The target is 4a-hydroxytetrahydrobiopterin dehydratase from Betaproteobacteria: MNKELMNKIKSDLNEWMIHNELLVKEFVFSTFQDAINFVNAVAKIADEADHHPDIFISYNKVKISLITHDLGEISEKDYSLAKEIESLEV

The starting antibody Fv, with heavy (HC) and light (LC) chains each numbered sequentially: VH: QVQLVESGPGRVKPSQTLSLTCTVSGDSISDSEYAWNWIRQPAGKELEWIGRITNSESTKYNPSLKSRVTISVDRSKNEFSLTLNSVTAADTAVYFCGRFGADRKQDYWGQGTLVTVSS VL: AIQMTQSPSTLSASVGDRVTITCRASQDVRRYLAWYQQKPGKAPKLLIYDASKLLSGVPTRFSGSGSGTEFTLTISSLQPDDFASYYCQQIYEGITFGRGTKVEIK

All structures and outcomes here are computational predictions, not measurements.

## Round 1: Three loops

The edits are HC p.Arg104Pro, LC p.Arg31Phe and LC p.Ile91Leu. HC Arg104 and LC Ile91 rest against target Asp70, while LC Arg31 has no regular partner. This variant is predicted to bind far worse. It has no reliable placement on the target, and although proline might distort its loop, no single edit can be blamed.

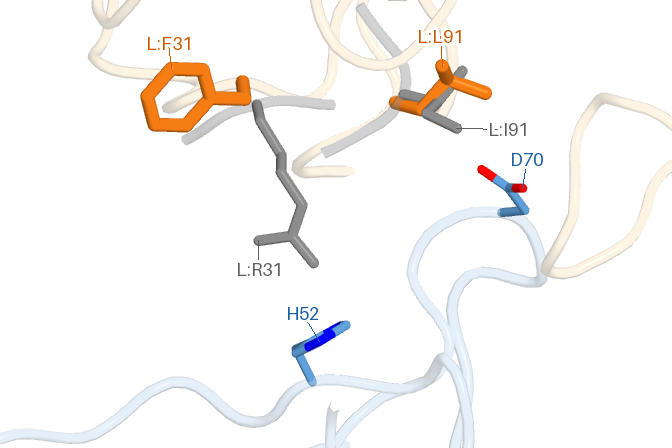
LC p.Ile91Leu and p.Arg31Phe near target His52 and Asp70, with old side chains gray, new ones orange and target residues blue. The close-ups each come from a single predicted structure, whose polar contacts are dashed; the text counts only contacts that most of the models share.

## Round 2: HC 102 and LC 30

HC p.Ala102Asn replaces an alanine grazing target Thr68, Asp70 and Lys77, and LC p.Arg30Gly replaces an arginine salt-bridged to target Asp54. Scoring suggests roughly unchanged binding, so the starting design stays.

HC Asn102 meets target Leu71 and Lys77, with a backbone hydrogen bond to the latter. These gains may offset losing the salt bridge and a bond from HC Ser56 to target Glu73.

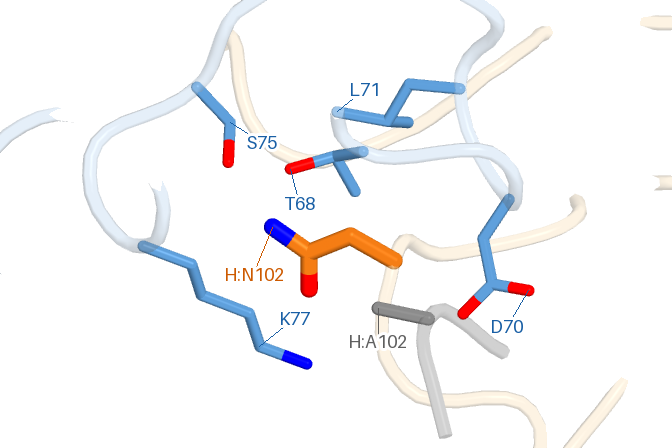
HC p.Ala102Asn near target Asp70, Leu71 and Lys77.

## Round 3: Three polar contacts

HC p.Glu33Leu, HC p.Ser58Gly and LC p.Tyr32Gln change residues that respectively hydrogen-bond to target Glu76's backbone, hydrogen-bond to target Glu73 and lean on target His69. Once they are introduced, the modelled interaction weakens sharply. No dependable pose emerges, perhaps because three footholds change together.

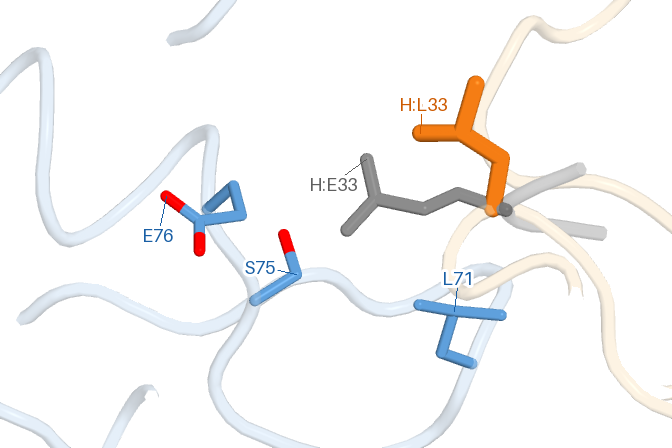
HC p.Glu33Leu near target Leu71, Ser75 and Glu76.

## Round 4: The third loops

HC p.Ala102Arg and p.Lys105Asn accompany LC p.Tyr92Asp. HC Ala102 only brushes the target and HC Lys105 has no lasting contact, while LC Tyr92 holds target His69 through packing and a backbone hydrogen bond. The variant is expected to bind much worse. Its placement is uncertain, but a small acid plausibly makes a poor substitute for an aromatic ring against histidine.

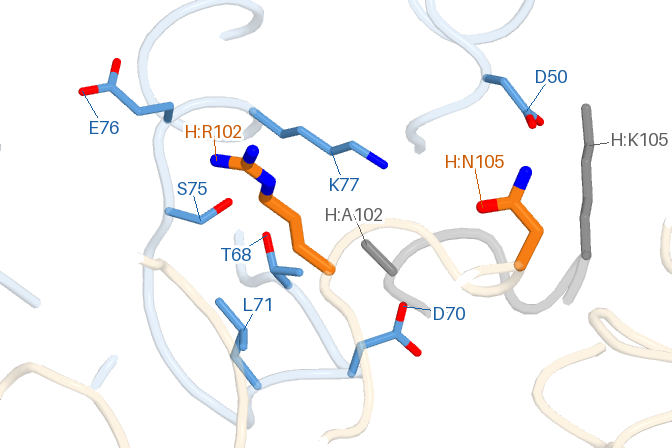
HC p.Ala102Arg and p.Lys105Asn with target Asp70, Leu71 and Lys77.

## Round 5: HC 60 and 101

Next come HC p.Lys60Arg and p.Gly101Asn. The lysine pairs with target Glu21 and bonds to target Gly72's backbone, and the glycine skims target Asp70. Scoring suggests similar binding, and neither edit is kept.

Both new residues only graze the target, while HC Ser56 loses its bond to target Glu73 and LC Lys53 its bridge to target Asp50. The contacts do not explain why this costs so little.

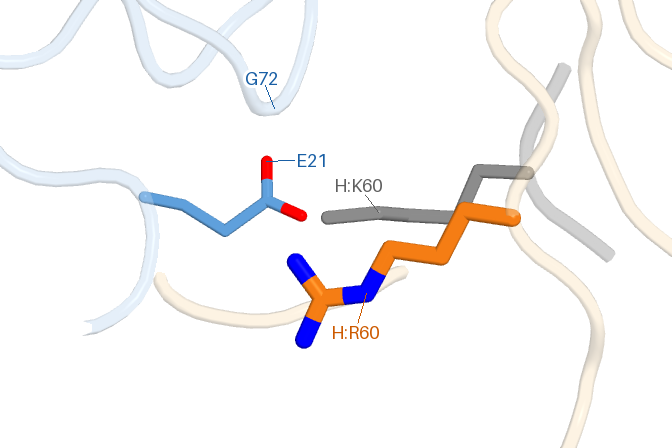
HC p.Lys60Arg near target Glu21 and Gly72.

## Round 6: HC 58, HC 106 and LC 91

The edits are HC p.Ser58Asn, HC p.Gln106Asp and LC p.Ile91Arg. The serine bonds to target Glu73, the glutamine has no regular partner, and the isoleucine lies against target Asp70. With these in place, the predicted interaction strengthens, making this the best design so far.

HC Asn58 keeps the bond, and LC Arg91 brushes target His69 and Asp70. HC Ala102 gains target Leu71 and LC Arg30 bonds to target His52's backbone, though HC Lys60 loses both contacts and HC Arg104 nears the similarly charged target Lys77. A positive residue at LC 91 may suit its acidic neighbor, but that contribution is not isolated.

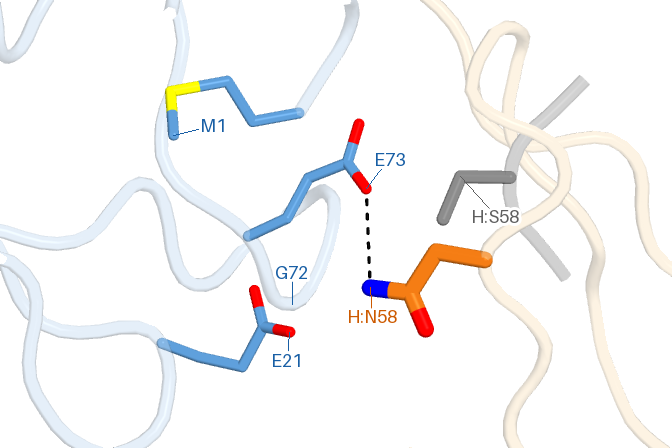
HC p.Ser58Asn near target Glu21, Gly72 and Glu73.

## Round 7: HC 31 and 55

HC p.Asp31Asn changes a residue without stable contacts, and HC p.Asn55Ser one that grazes target Asn2. This variant is predicted to bind better, and both edits carry forward.

Neither new residue consistently touches the target. HC Arg52 trades backbone partners, from target Leu71 and Gly72 to Asp70, and settles against target Leu71 as HC Ala102 leaves it. The benefit looks indirect, possibly from carrying less negative charge toward an acidic surface.

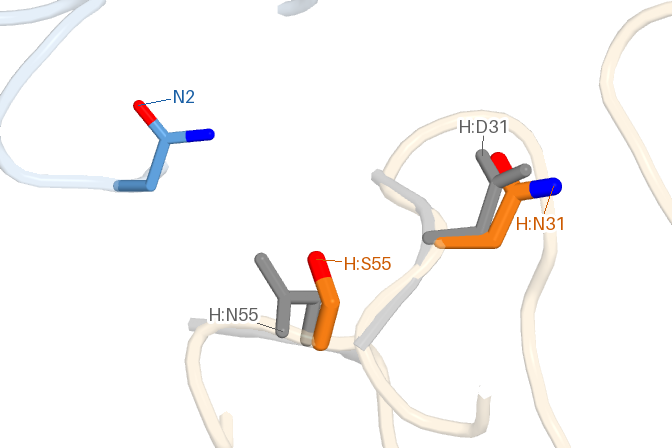
HC p.Asn55Ser and p.Asp31Asn with target Asn2.

## Round 8: HC 100 and 105

HC p.Phe100Ile and p.Lys105Glu alter two residues with no lasting target contacts. Scoring suggests much poorer binding than the best design so far.

HC Ile100 skims target Asp70 and Leu71, and HC Glu105 finds no partner. HC Ala35 and Ala102 take over packing against target Leu71 from HC Arg52, and HC Ala102 stops packing against target Lys77. This reshuffle does not readily explain so large a drop.

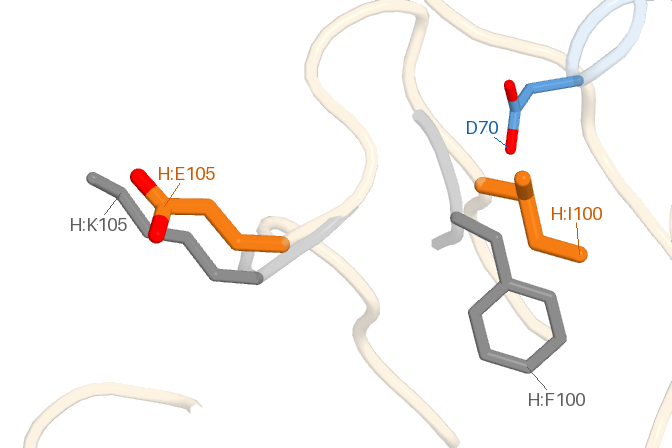
HC p.Phe100Ile and p.Lys105Glu with target Asp70.

## Round 9: Two amides and a histidine

HC p.Ser56Asn and p.Ala102His come with LC p.Arg91Asn. The serine bonds to target Met1's backbone and to target Glu73, the alanine packs and bonds with target Lys77, and the arginine grazes target His69 and Asp70. After these edits, the computed interaction weakens greatly. No trustworthy pose results, so crowding by the larger HC side chains is only a guess.

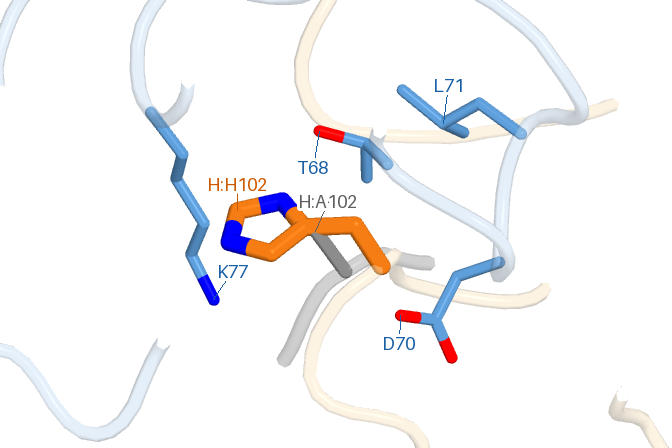
HC p.Ala102His, overlaid on the earlier design's pose, near target Asp70, Leu71 and Lys77.

## Round 10: LC 30 and 31

LC p.Arg30Glu and p.Arg31Asp reverse two charges. By now, LC Arg30 pairs with target Asp54 and bonds to target His69, while LC Arg31 pairs with target Asp50. The variant is expected to bind far worse. It cannot be placed reliably, and repulsion between facing acids is the likely reason.

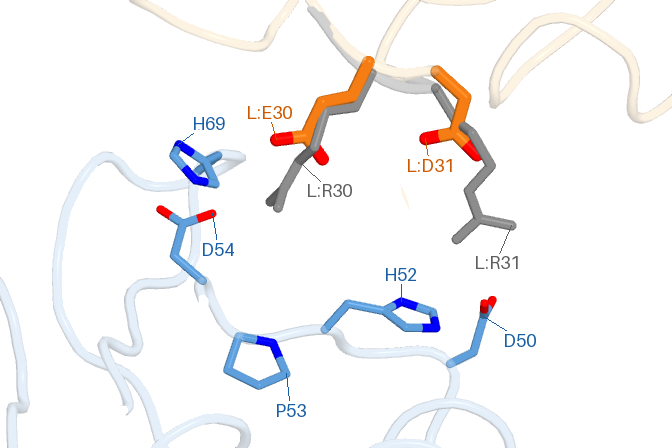
LC p.Arg30Glu and p.Arg31Asp, overlaid on the earlier design's pose, near target Asp50, Asp54 and His69.

## Round 11: HC 100, 104 and 105

HC p.Phe100Ile and p.Lys105Glu return, joined by HC p.Arg104Gly. Of the old residues, only the arginine steadily engages the target, packing and salt-bridging with its Asp70. Scoring suggests better binding, and this becomes the best design so far.

HC Ile100 now rests on target Asp70, which HC Gly104 merely brushes. HC Ser32 bonds to target Asn2 and HC Glu33 to target Glu76's backbone, although HC Arg52 and LC Tyr32 lose contacts with target Asp70. Only the glycine separates this variant from round 8, so it accounts for the turnaround in this setting. Its small size and flexibility may let the isoleucine settle.

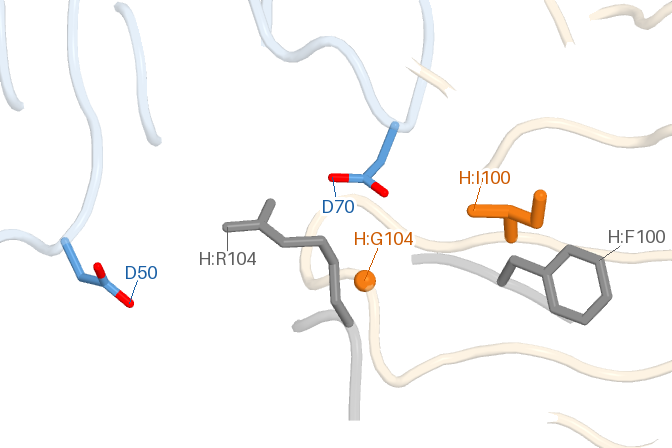
HC p.Arg104Gly and p.Phe100Ile near target Asp50 and Asp70.

## Round 12: HC 56 and the LC arginines

HC p.Ser56Tyr replaces the serine bonded to target Met1 and Glu73, while LC p.Arg30Asn and p.Arg31Lys replace the partners of target Asp54 and Asp50. Once they are introduced, the predicted interaction weakens sharply.

HC Tyr56 spreads over target Met1, Asn2, Leu5 and Glu73 without the serine's hydrogen bonds. LC Lys31 bonds to target His52, but both salt bridges disappear. Extra packing apparently cannot replace these polar contacts.

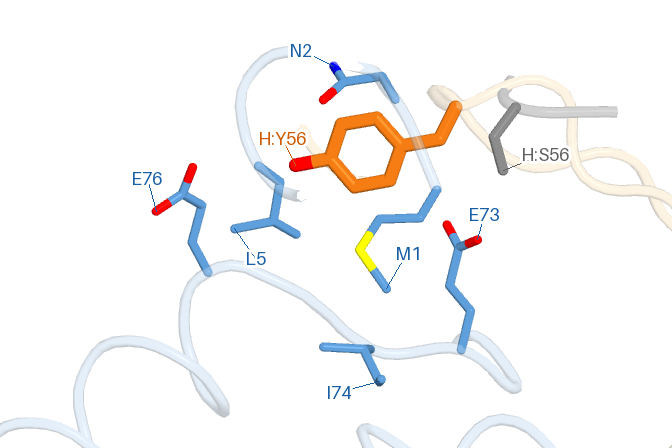
HC p.Ser56Tyr near target Met1, Asn2, Leu5 and Glu73.

## Round 13: HC 56 and 102

HC p.Ser56Arg changes the same serine, and HC p.Ala102Thr an alanine that touches target Leu71 and bonds through its backbone to target Lys77. This variant is predicted to bind much worse. No convincing pose appears, and either position may be sensitive to side-chain shape.

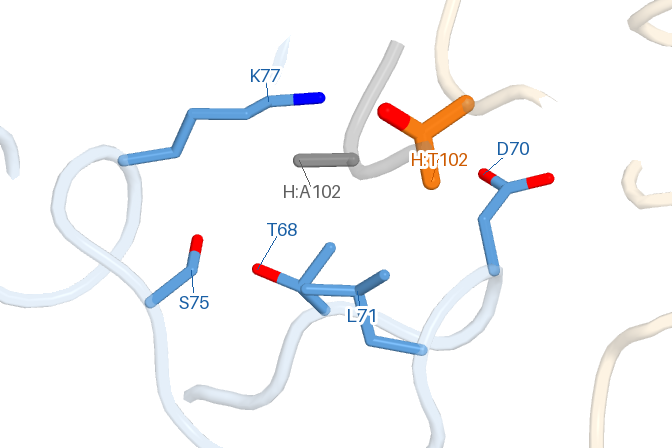
HC p.Ala102Thr, overlaid on the earlier design's pose, near target Asp70, Leu71 and Lys77.

## Round 14: HC 33 and 56

The edits are HC p.Glu33Phe and p.Ser56Ala. The glutamate lies against target Ser75 and Glu76, bonding to the latter's backbone, and the serine links target Met1 and Glu73. Scoring suggests far poorer binding.

HC Phe33 only grazes target Leu71, and HC Ala56 touches target Met1 and Asn2. Neither side chain can hydrogen-bond, which probably matters on this polar surface. HC Ser32 also loses its bond to target Asn2.

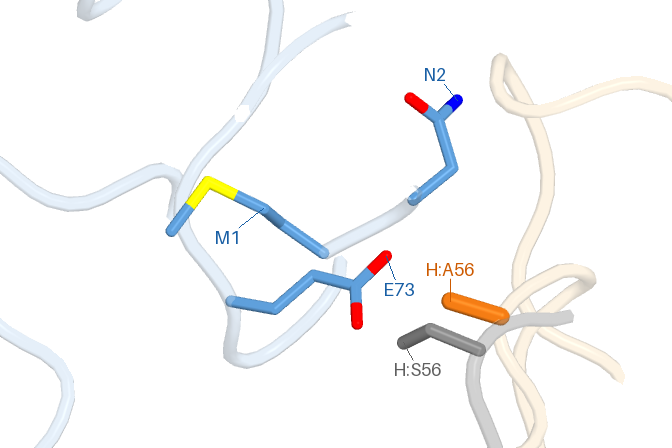
HC p.Ser56Ala near target Met1, Asn2 and Glu73.

## Round 15: HC 32, HC 100 and LC 30

HC p.Ser32Thr, HC p.Ile100Pro and LC p.Arg30Lys change the partners of target Asn2, Asp70 and Asp54, respectively. With them, the modelled interaction weakens greatly. The pose is unresolved, and proline's rigid backbone is one possible cause.

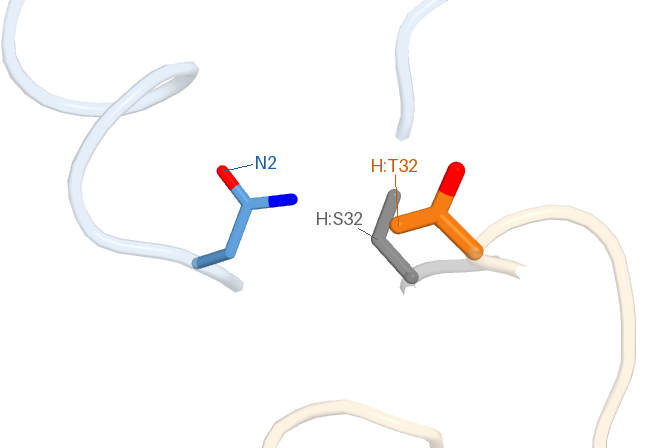
HC p.Ser32Thr near target Asn2.

## Round 16: HC 34, HC 56 and LC 31

HC p.Tyr34Asn joins HC p.Ser56Arg and LC p.Arg31Lys. The tyrosine skims target Leu71, the serine bonds to target Met1 and Glu73, and LC Arg31 grips both the backbone and side chain of target Asp50. The variant is expected to bind far worse.

HC Arg56 forms salt bridges with target Glu21 and Glu73, while LC Lys31 retains only the bridge to target Asp50. Meanwhile, HC Ile100 and LC Arg91 lose their holds on target Asp70, and HC Ala102 its bond to target Lys77. Those losses may outweigh the new charge pairs.

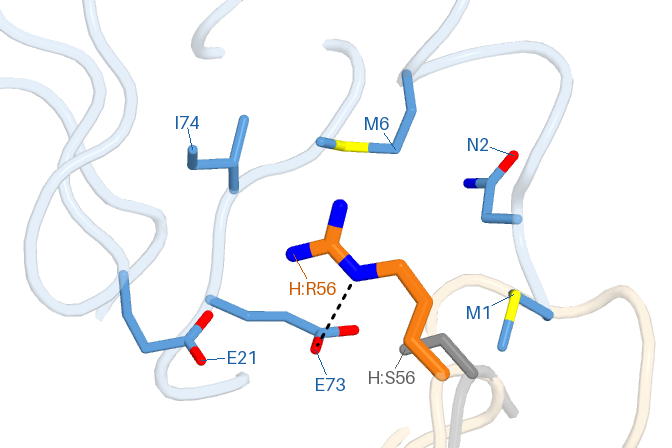
HC p.Ser56Arg near target Met1, Asn2, Glu21 and Glu73.

## Round 17: Moving aspartates

The edits are HC p.Asp106Ser, LC p.Tyr32Asp and LC p.Glu93Asp. Only the tyrosine has a regular contact, against target His69. Scoring suggests much poorer binding. There is no reliable pose, but exchanging a ring for an acid near target Asp70 could remove packing and add repulsion.

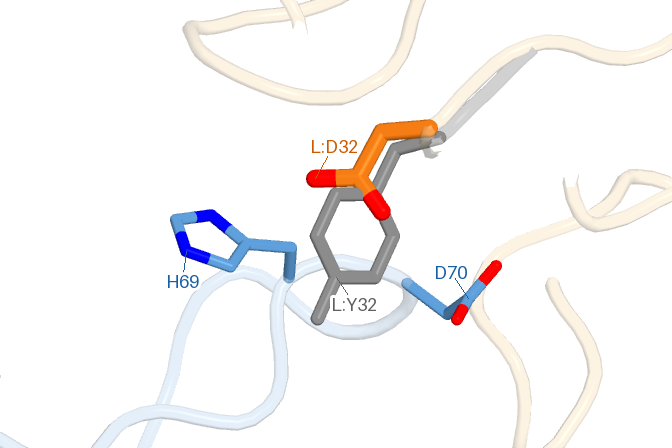
LC p.Tyr32Asp, overlaid on the earlier design's pose, near target His69 and Asp70.

## What the predictions favor

The overall best comes from round 11 and is predicted to bind far better than the start. It carries HC p.Asp31Asn, p.Asn55Ser, p.Ser58Asn, p.Phe100Ile, p.Arg104Gly, p.Lys105Glu and p.Gln106Asp, plus LC p.Ile91Arg.

Its sequence: VH: QVQLVESGPGRVKPSQTLSLTCTVSGDSISNSEYAWNWIRQPAGKELEWIGRITSSENTKYNPSLKSRVTISVDRSKNEFSLTLNSVTAADTAVYFCGRIGADGEDDYWGQGTLVTVSS VL: AIQMTQSPSTLSASVGDRVTITCRASQDVRRYLAWYQQKPGKAPKLLIYDASKLLSGVPTRFSGSGSGTEFTLTISSLQPDDFASYYCQQRYEGITFGRGTKVEIK

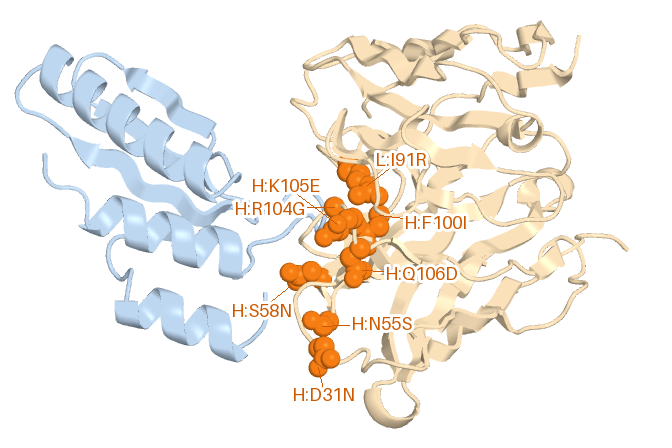
The final complex, with the target pale blue, the binder pale orange and changed side chains as orange spheres.

Because edits arrive in groups, most preferences are inferences. The predictions favor positive LC residues facing the target's acids: Arg31 and Lys53 for target Asp50, Arg91 for target Asp70 and, less strictly, Arg30 for target Asp54. Aromatic LC Tyr32 and Tyr92 suit target His69.

On the HC, they favor compact hydrogen-bonding Thr54, Ser56 and Asn58 around target Glu73, with HC Ser32 reaching target Asn2 and HC Glu33 the backbone of target Glu76. HC Arg52 bonds to target Leu71's backbone, and HC Asp103 pairs with target Lys77. HC Ile100 fits against target Asp70 when HC 104 is glycine, and HC 102 suits alanine, with asparagine apparently tolerated.

The predictions argue against acids at LC 30 to 32 or 92, prolines at HC 100 or 104, hydrophobic replacements for HC Glu33, and trading HC Ser56's hydrogen bonds for bulk.